# Tuning a nanobody against a bacterial zinc-binding protein

The starting design is a 124-residue nanobody that sets its three binding loops, CDR1 to CDR3, against a patch of helices and loops on a bacterial zinc-binding protein. Every verdict on binding here, like every structure, comes from computation rather than measurement.

Target sequence: MSVQCACSAAPKLVFSCSGAADVGEIADQAVRLVSREGRGKMFCLAGIGGRVSGIMRSTEAASGIVAVDGCPLNCARKSLEEAGFTEFKHVQLAALGLNKGQSAVTQESIRLVADSVNAMLDAV

Starting nanobody: QVQLVESGGGLVQAGGSLTLSCVASGRTSSLMNMGWFRQAPGKEREFVAAIYSYSGRTNYADSVKGRFTISRDDAKNTVYLQMNSLKPEETAVYYCAAAKRFSREFPVEKADYWGQGTQVTVSS

Modelled complex:
């Protein structure tokens, strides 16, 4: 199989919250799984918060953005909004039935969230 | 908290060239987009060109592609519009605009700050 880079296509970016709770761990692991599978590229939310120029530049160039939040504080969404990015899809784990303090970190729950993120990536 | 001052307008013959400048002052580090709009007599203000703060990518109205170039000098907080091969129908007041929120297309309703405008008159 030939691997030819389509250099005109900017990647789709996925930002995960960094919460320590069960749902934060699920969100982080799901986004890493999505990134390994190649449907989107996990990007550095801390770089958004810090206005790190390389992260900001890549985010401006992204072909689509998905933000993933484990708990209702919505740190990923709010970080992007505070930095001036308002056009993205948002996955909130509670909407998938995963509530803080009640959600086992398992391959099953991680897959559930990754599938939702992939669906959002197809829509951006 | 951001002031935009345009300069460089004037009278030019069709086929001629003109360079507009827009100096931004105040809290300019918050700006995600800068660009140019124009308004001909009796018409709505229309998008001309935009430049992104971090990537420097540019976007142009179809009617000016290939003839107009937007650029910026970050050290001077200045955005330029080089206008070549000017046509009489491009006679308008040209406005510099800036936004705190990122948008790929920079629609007129997203502009947070406007300059006073500079008149460009293209004679036959």
């Amino acid at each position: 199989m030939s691997v030819q880079c389509a250099c005109s296509a900017a990647p789709k970016l996925v930002f995960s919250c960094s919460g320590a709770a069960d749902v934060g761990e699920i969100a982080d692991q799901a986004v890493r799984l999505v990134s390994r599978e190649g449907r989107g590229k996990m990007f550095c939310l801390a770089g958004i918060g810090g206005r790190v120029s390389g992260i900001m530049r890549s985010t401006e160039a992204a072909s689509g953005i998905v933000a993933v939040d484990g708990c209702p504080l919505n740190c990923a969404r709010k970080s992007l909004e505070e930095a001036g990015f308002t056009e993205f899809k948002h996955v909130q784990l509670a909407a998938l039935g995963l509530n803080k303090g009640q959600s086992a970190v398992t391959q099953e729950s991680i897959r559930l969230v990754a599938d939702s993120v992939n669906a959002m990536l197809d829509a951006v | 908290q951001v002031q935009l001052v345009e300069s460089g307008g004037g009278l030019v013959q069709a086929g001629g060239s003109l360079t507009l400048s827009c100096v931004a002052s105040g809290r300019t580090s918050s700006l995600m987009n800068m660009g140019w709009f124009r308004q001909a007599p009796g018409k709505e203000r229309e998008f001309v060109a935009a430049i992104y703060s971090y990537s420097g990518r540019t976007n142009y109205a179809d009617s000016v592609k290939g003839r107009f170039t937007i650029s910026r000098d970050d050290a001077k907080n200045t955005v330029y519009l080089q206008m070549n091969s000017l046509k009489p129908e491009e006679t308008a007041v040209y406005y510099c605009a800036a936004a705190k929120r990122f948008s790929r297309e920079f629609p007129v309703e997203k502009a947070d700050y406007w300059g006073q405008g500079t008149q460009v008159t293209v004679s036959s």

Residues are numbered sequentially along each chain, not by an antibody scheme. CDR2 gathers around the target helix carrying Met56, Arg57 and Glu60. In CDR1, Met32 touches the target's Met56 and Phe85, while CDR3 reaches the target loops around Ala62 and Gly84. Each variant is compared with its parent, the best design so far.

## CDR2 and the Glu60 helix

The first variant changes the nanobody's Tyr52 to Ile and Tyr54 to Met. Both tyrosines touch target Glu60, and Tyr54 also lies across target Ser53, Met56 and Arg57. Predicted affinity falls sharply. No reliable pose emerges, though losing both rings plausibly leaves the helix poorly covered.

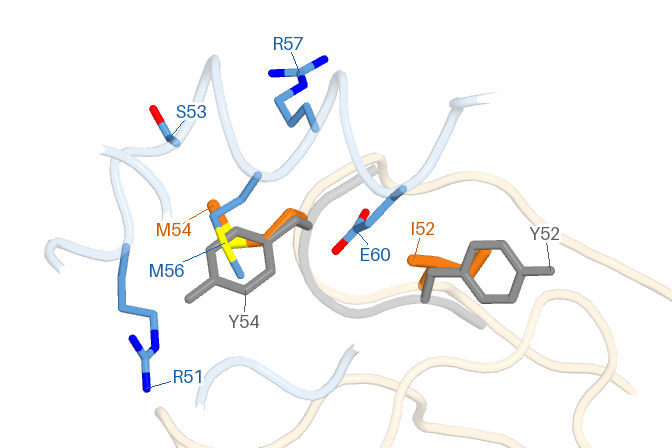
Tyr52 to Ile and Tyr54 to Met, with old side chains gray, new ones orange, and target residues including Met56, Arg57 and Glu60 blue. The close-ups each come from a single predicted structure, whose polar contacts are dashed; the text follows the consensus of the predictions, so the two can differ.

Next come Tyr52 to Phe and Ser55 to Thr. Tyr52 rests on target Glu60, while Ser55 hydrogen-bonds to it and touches target Arg57. Computed binding goes up, making this the parent. Phe52 keeps its contact, and Thr55 keeps the hydrogen bonds while adding packing against target Glu60 and Ala61. Threonine's extra methyl may help, but neither mutation is tested alone.

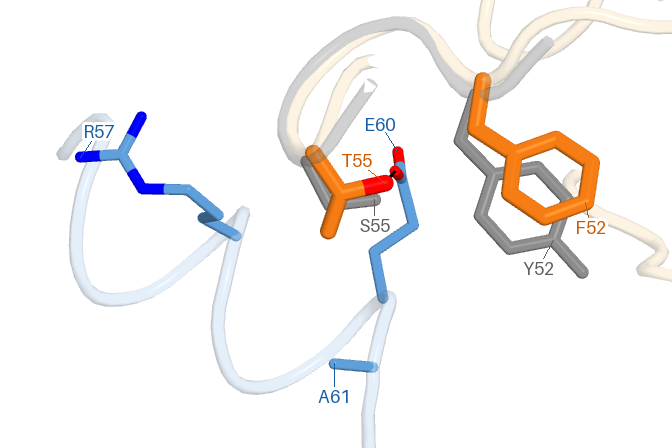
Ser55 to Thr and Tyr52 to Phe beside target Arg57, Glu60 and Ala61.

Phe52 to Arg and Ser53 to Ala alter one binder residue that leans on target Glu60 and another that only grazes it. The pair is predicted to be beneficial and is carried forward. Arg52 still packs there, and Ala53 gains a backbone hydrogen bond to the glutamate. A positive charge near this acid could also help, although no salt bridge appears.

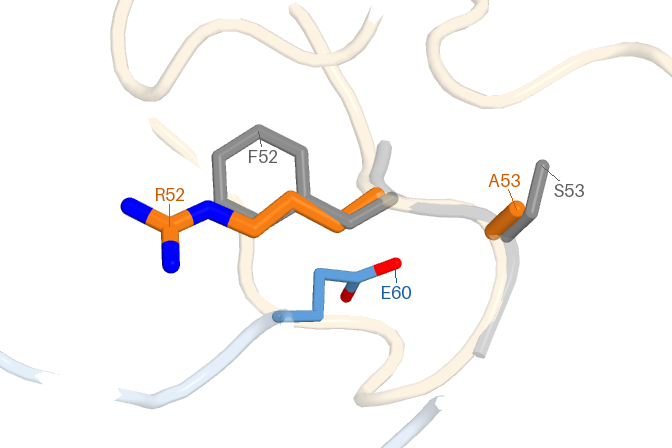
Phe52 to Arg and Ser53 to Ala around target Glu60.

## Where CDR2 and CDR3 meet

Thr55 to Val is paired with Phe102 to Ile. Thr55 hydrogen-bonds to target Glu60; Phe102 sits against target Glu60 and Phe85 and bonds backbone to backbone with Gly84. The result is computed to be strongly unfavorable, with no dependable structure. Valine has threonine's shape without its hydroxyl, so a lost hydrogen bond is one suspect and the missing ring another.

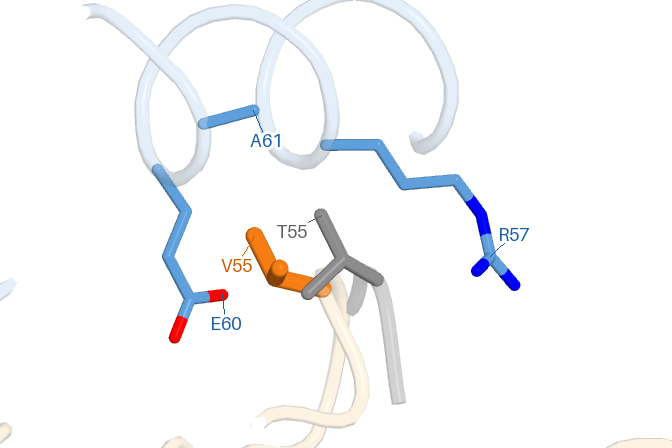
Thr55 to Val near target Arg57, Glu60 and Ala61.

At the same two sites flanking target Glu60, another variant takes Thr55 to Ile and Phe102 to Lys. Predicted affinity drops steeply, and the nanobody cannot be placed with confidence. Hydroxyl and ring are again gone, and lysine's charge may sit badly against target Phe85.

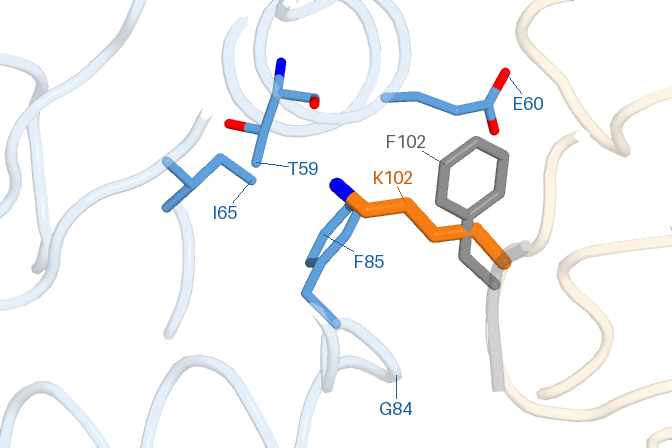
Phe102 to Lys, overlaid on the parent's pose, with target Glu60, Gly84 and Phe85.

## The helix face and the Ala62 loop

Tyr54 to His changes the ring on the target helix, while Arg104 to Thr replaces a side chain that hydrogen-bonds to the backbone of target Ala62 and Ser63. Together they are expected to reduce affinity. His54 touches the same residues as tyrosine, but Thr104 makes no lasting contact, probably because it is too short.

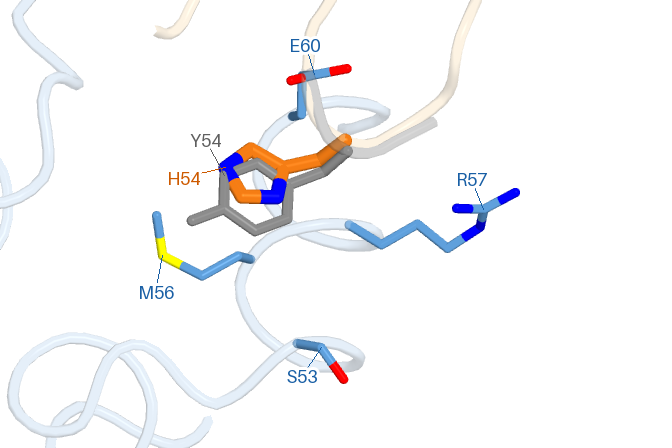
Tyr54 to His against target Ser53, Met56, Arg57 and Glu60.

The same helix contact changes with Tyr54 to Asn, joined by Ser103 to Arg at a site that brushes target Glu87. Computed binding goes far down. Without a trustworthy pose the cause is uncertain, but small, polar asparagine offers much less packing surface.

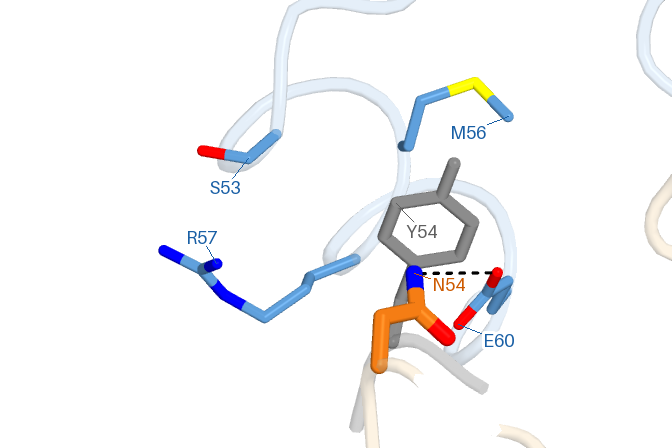
Tyr54 to Asn alongside target Met56, Arg57 and Glu60.

Arg52 to Tyr restores the original residue beside target Glu60, and Arg104 to Phe swaps out the link to target Ala62 and Ser63. This combination is predicted to be highly deleterious and yields no convincing pose. Phenylalanine's side chain cannot donate arginine's hydrogen bonds, which may account for part of the loss.

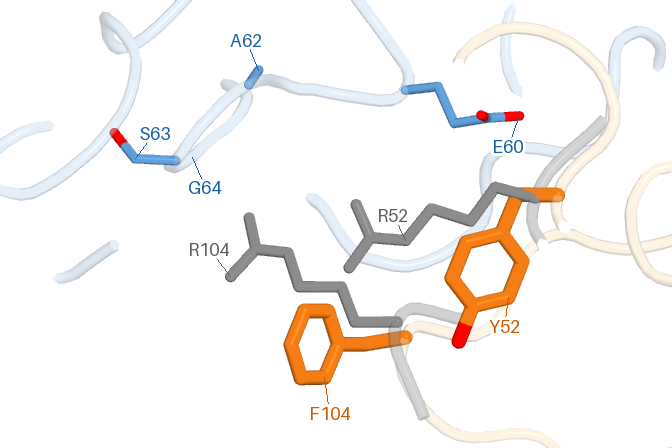
Arg104 to Phe and Arg52 to Tyr with target Glu60, Ala62 and Ser63.

Gly56 to Tyr adds bulk where the binder skims target Glu60, and Arg104 to Ser shortens the side chain reaching the Ala62 loop. Predicted affinity falls. Tyr56 still hardly meets the target and Ser104 has no stable contact, so the loop bonds seem to be given up for nothing in return.

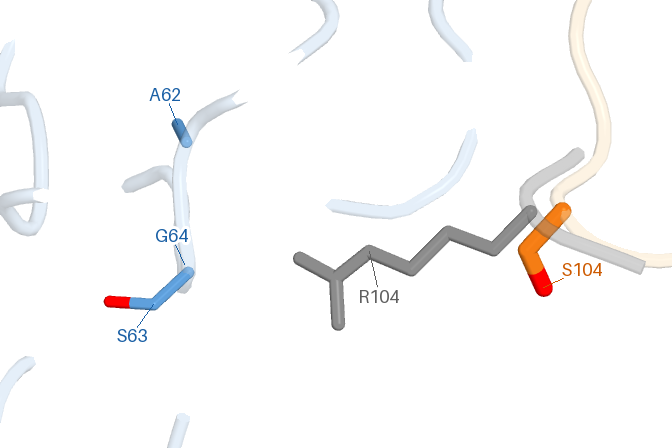
Arg104 to Ser opposite target Ala62, Ser63 and Gly64.

## Around target Phe85

Met32 to Tyr alters the residue spanning target Met56 and Phe85, and Tyr54 to Leu alters the neighboring helix contact. Computed binding drops heavily. Tyr32 shifts to target Gly84 and hydrogen-bonds to the backbone of Ala83, while Leu54 keeps tyrosine's partners. The binder even gains bonds, from Arg52 to target Glu60 and from Arg104 to target Glu87, including a salt bridge. These contacts do not explain the loss.

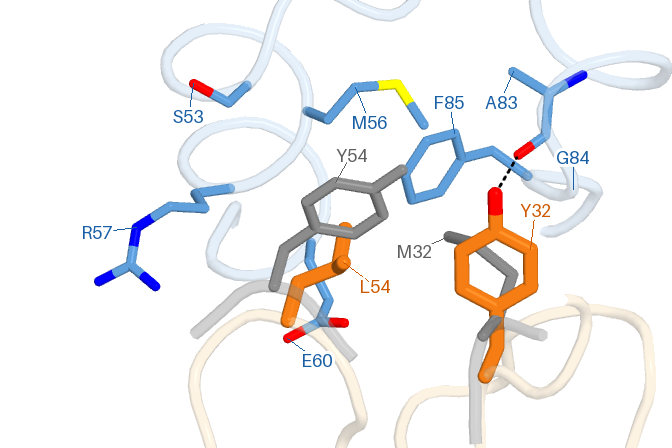
Tyr54 to Leu and Met32 to Tyr among target Met56, Glu60, Ala83 and Phe85.

Met32 to Ser shrinks that contact with target Met56 and Phe85, while Thr55 to Tyr enlarges a hydrogen-bonding partner of target Glu60. The pair is expected to reduce affinity greatly. No pose is reliable, but serine may leave a gap and tyrosine may crowd the helix.

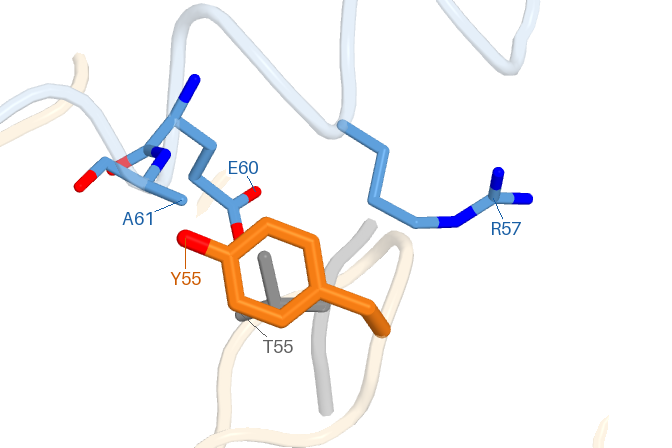
Thr55 to Tyr, superimposed on the parent's pose, by target Arg57, Glu60 and Ala61.

Within CDR3, Lys100 to Thr changes a residue that lightly touches target Gly84, and Phe102 to Ala removes the ring against target Glu60 and Phe85. This is computed to be unfavorable. Thr100 stays peripheral. Ala102 keeps the Gly84 backbone bond and the Phe85 contact but no longer reaches Glu60, and binder Arg104 loses its bond to target Ala62. The ring may therefore help position CDR3.

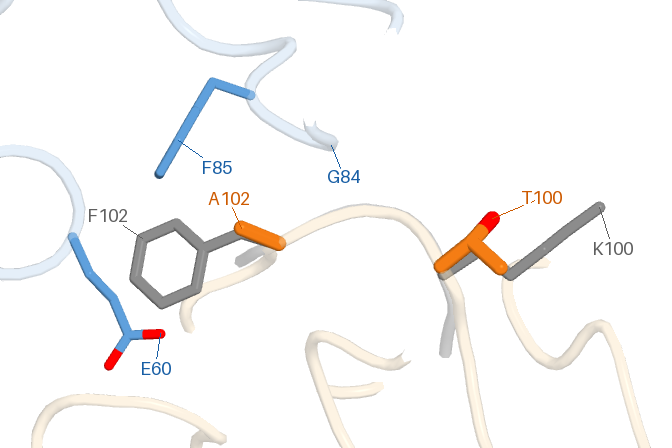
Phe102 to Ala and Lys100 to Thr near target Glu60, Gly84 and Phe85.

## CDR2 along target Met56 and Arg57

Ala53 to Asn and Tyr54 to Gln replace binder neighbors whose backbones both bond to target Glu60. Computed binding goes down. Asn53 loses its bond and Gln54 no longer packs against target Arg57. That looser fit apparently outweighs a new salt bridge between binder Arg104 and target Glu87.

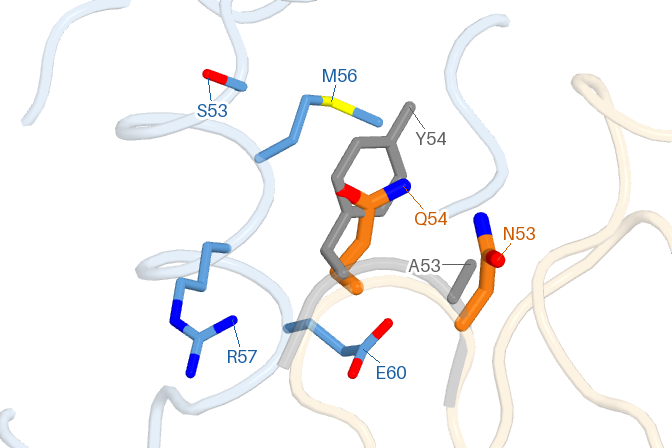
Tyr54 to Gln and Ala53 to Asn facing target Met56, Arg57 and Glu60.

Tyr54 to Trp changes the ring over target Met56, Arg57 and Glu60, and Lys100 to Arg changes a glancing contact with target Gly84. Predicted affinity rises, and both mutations pass into the new parent. Trp54 keeps tyrosine's contacts and also reaches target Ser53, while Arg100 remains marginal. The broader ring is the likelier cause, though its effect is not isolated.

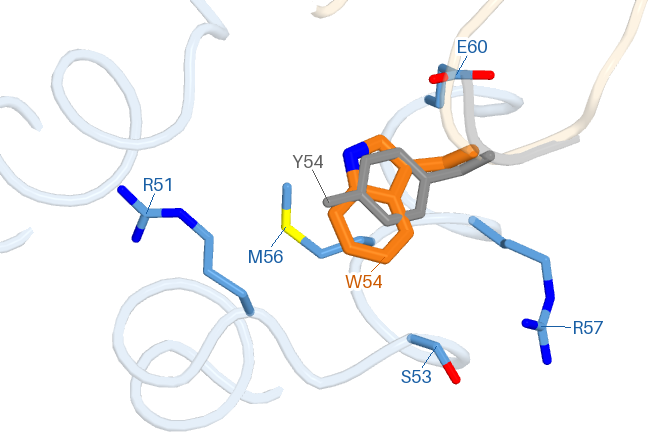
Tyr54 to Trp across target Ser53, Met56, Arg57 and Glu60.

Met32 to Gln, at a site now packing only against target Phe85, accompanies Trp54 to Leu on the helix. The variant is predicted to be severely deleterious, and its placement is uncertain. A more polar residue at 32 and a smaller one at 54 probably both give up hydrophobic packing.

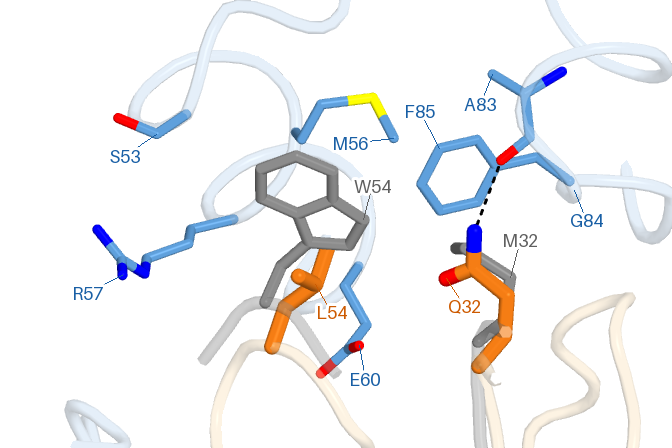
Trp54 to Leu and Met32 to Gln with target Met56, Arg57, Glu60 and Phe85.

## The edge near target Glu87

Ala53 to Leu and Ser103 to Ile enlarge two binder residues that, in this parent, only graze target Glu60 and Glu87 respectively. Predicted affinity plunges, leaving no credible pose to inspect. Slight contact need not mean spare room, and the branched side chains may distort their loops.

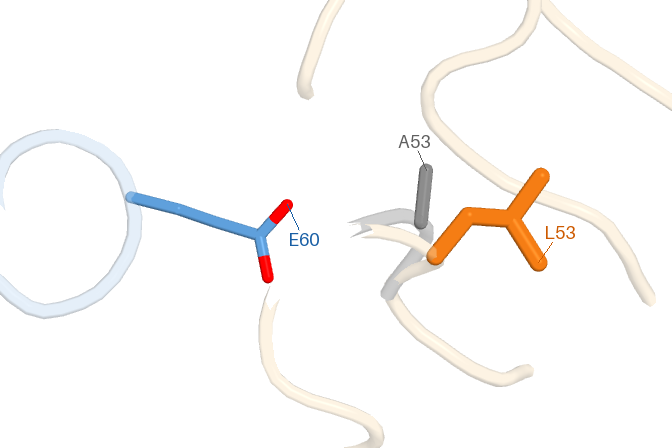
Ala53 to Leu next to target Glu60.

Ser103 to Arg and Arg104 to Leu effectively move an arginine from the site bonding target Ala62 and Ser63 to the one brushing Glu87. Computed binding declines sharply. Arg103 hydrogen-bonds to target Thr86, but Leu104 holds no steady contact, suggesting that the new bond cannot replace the old ones.

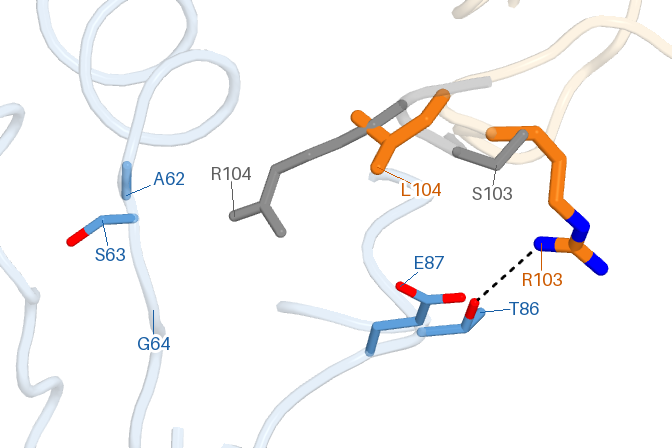
Arg104 to Leu and Ser103 to Arg amid target Ala62, Ser63, Thr86 and Glu87.

## The whole interface

The best design carries Tyr52 to Arg, Ser53 to Ala, Tyr54 to Trp, Ser55 to Thr and Lys100 to Arg. Its predicted binding is far stronger than the starting design's, and its interface is modelled with confidence.

Final nanobody: QVQLVESGGGLVQAGGSLTLSCVASGRTSSLMNMGWFRQAPGKEREFVAAIRAWTGRTNYADSVKGRFTISRDDAKNTVYLQMNSLKPEETAVYYCAAARRFSREFPVEKADYWGQGTQVTVSS

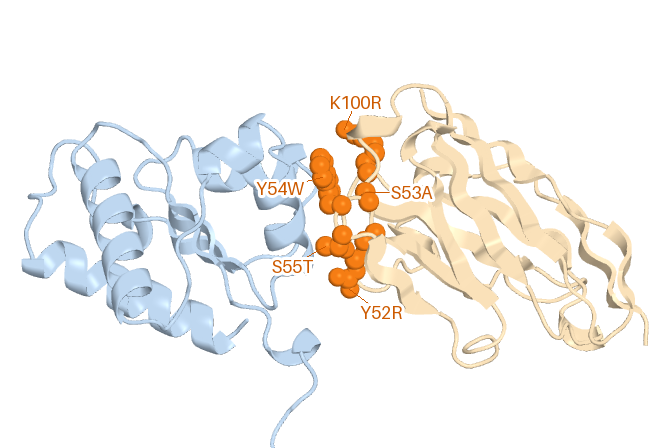
The final complex, with the target pale blue, the binder pale orange and side chains that differ from the start as orange spheres.

The predictions favor a binder that surrounds target Glu60 and covers its helix. That means a broad aromatic at binder position 54, a small hydroxyl-bearing residue at 55, a compact one at 53 and arginine at 52. Against target Phe85, they favor a flexible hydrophobic methionine at binder position 32 and a phenyl ring at 102. Position 104 appears to need arginine's long reach to donate hydrogen bonds to the backbone of target Ala62 and Ser63.

Because the mutations come in pairs, each preference is an inference. Still, the predictions argue against shrinking position 54, putting bulk at 53, 55 or 103, and replacing Met32, Phe102 or Arg104. New polar contacts with target Thr86 or Glu87 never make up for such changes in computed binding.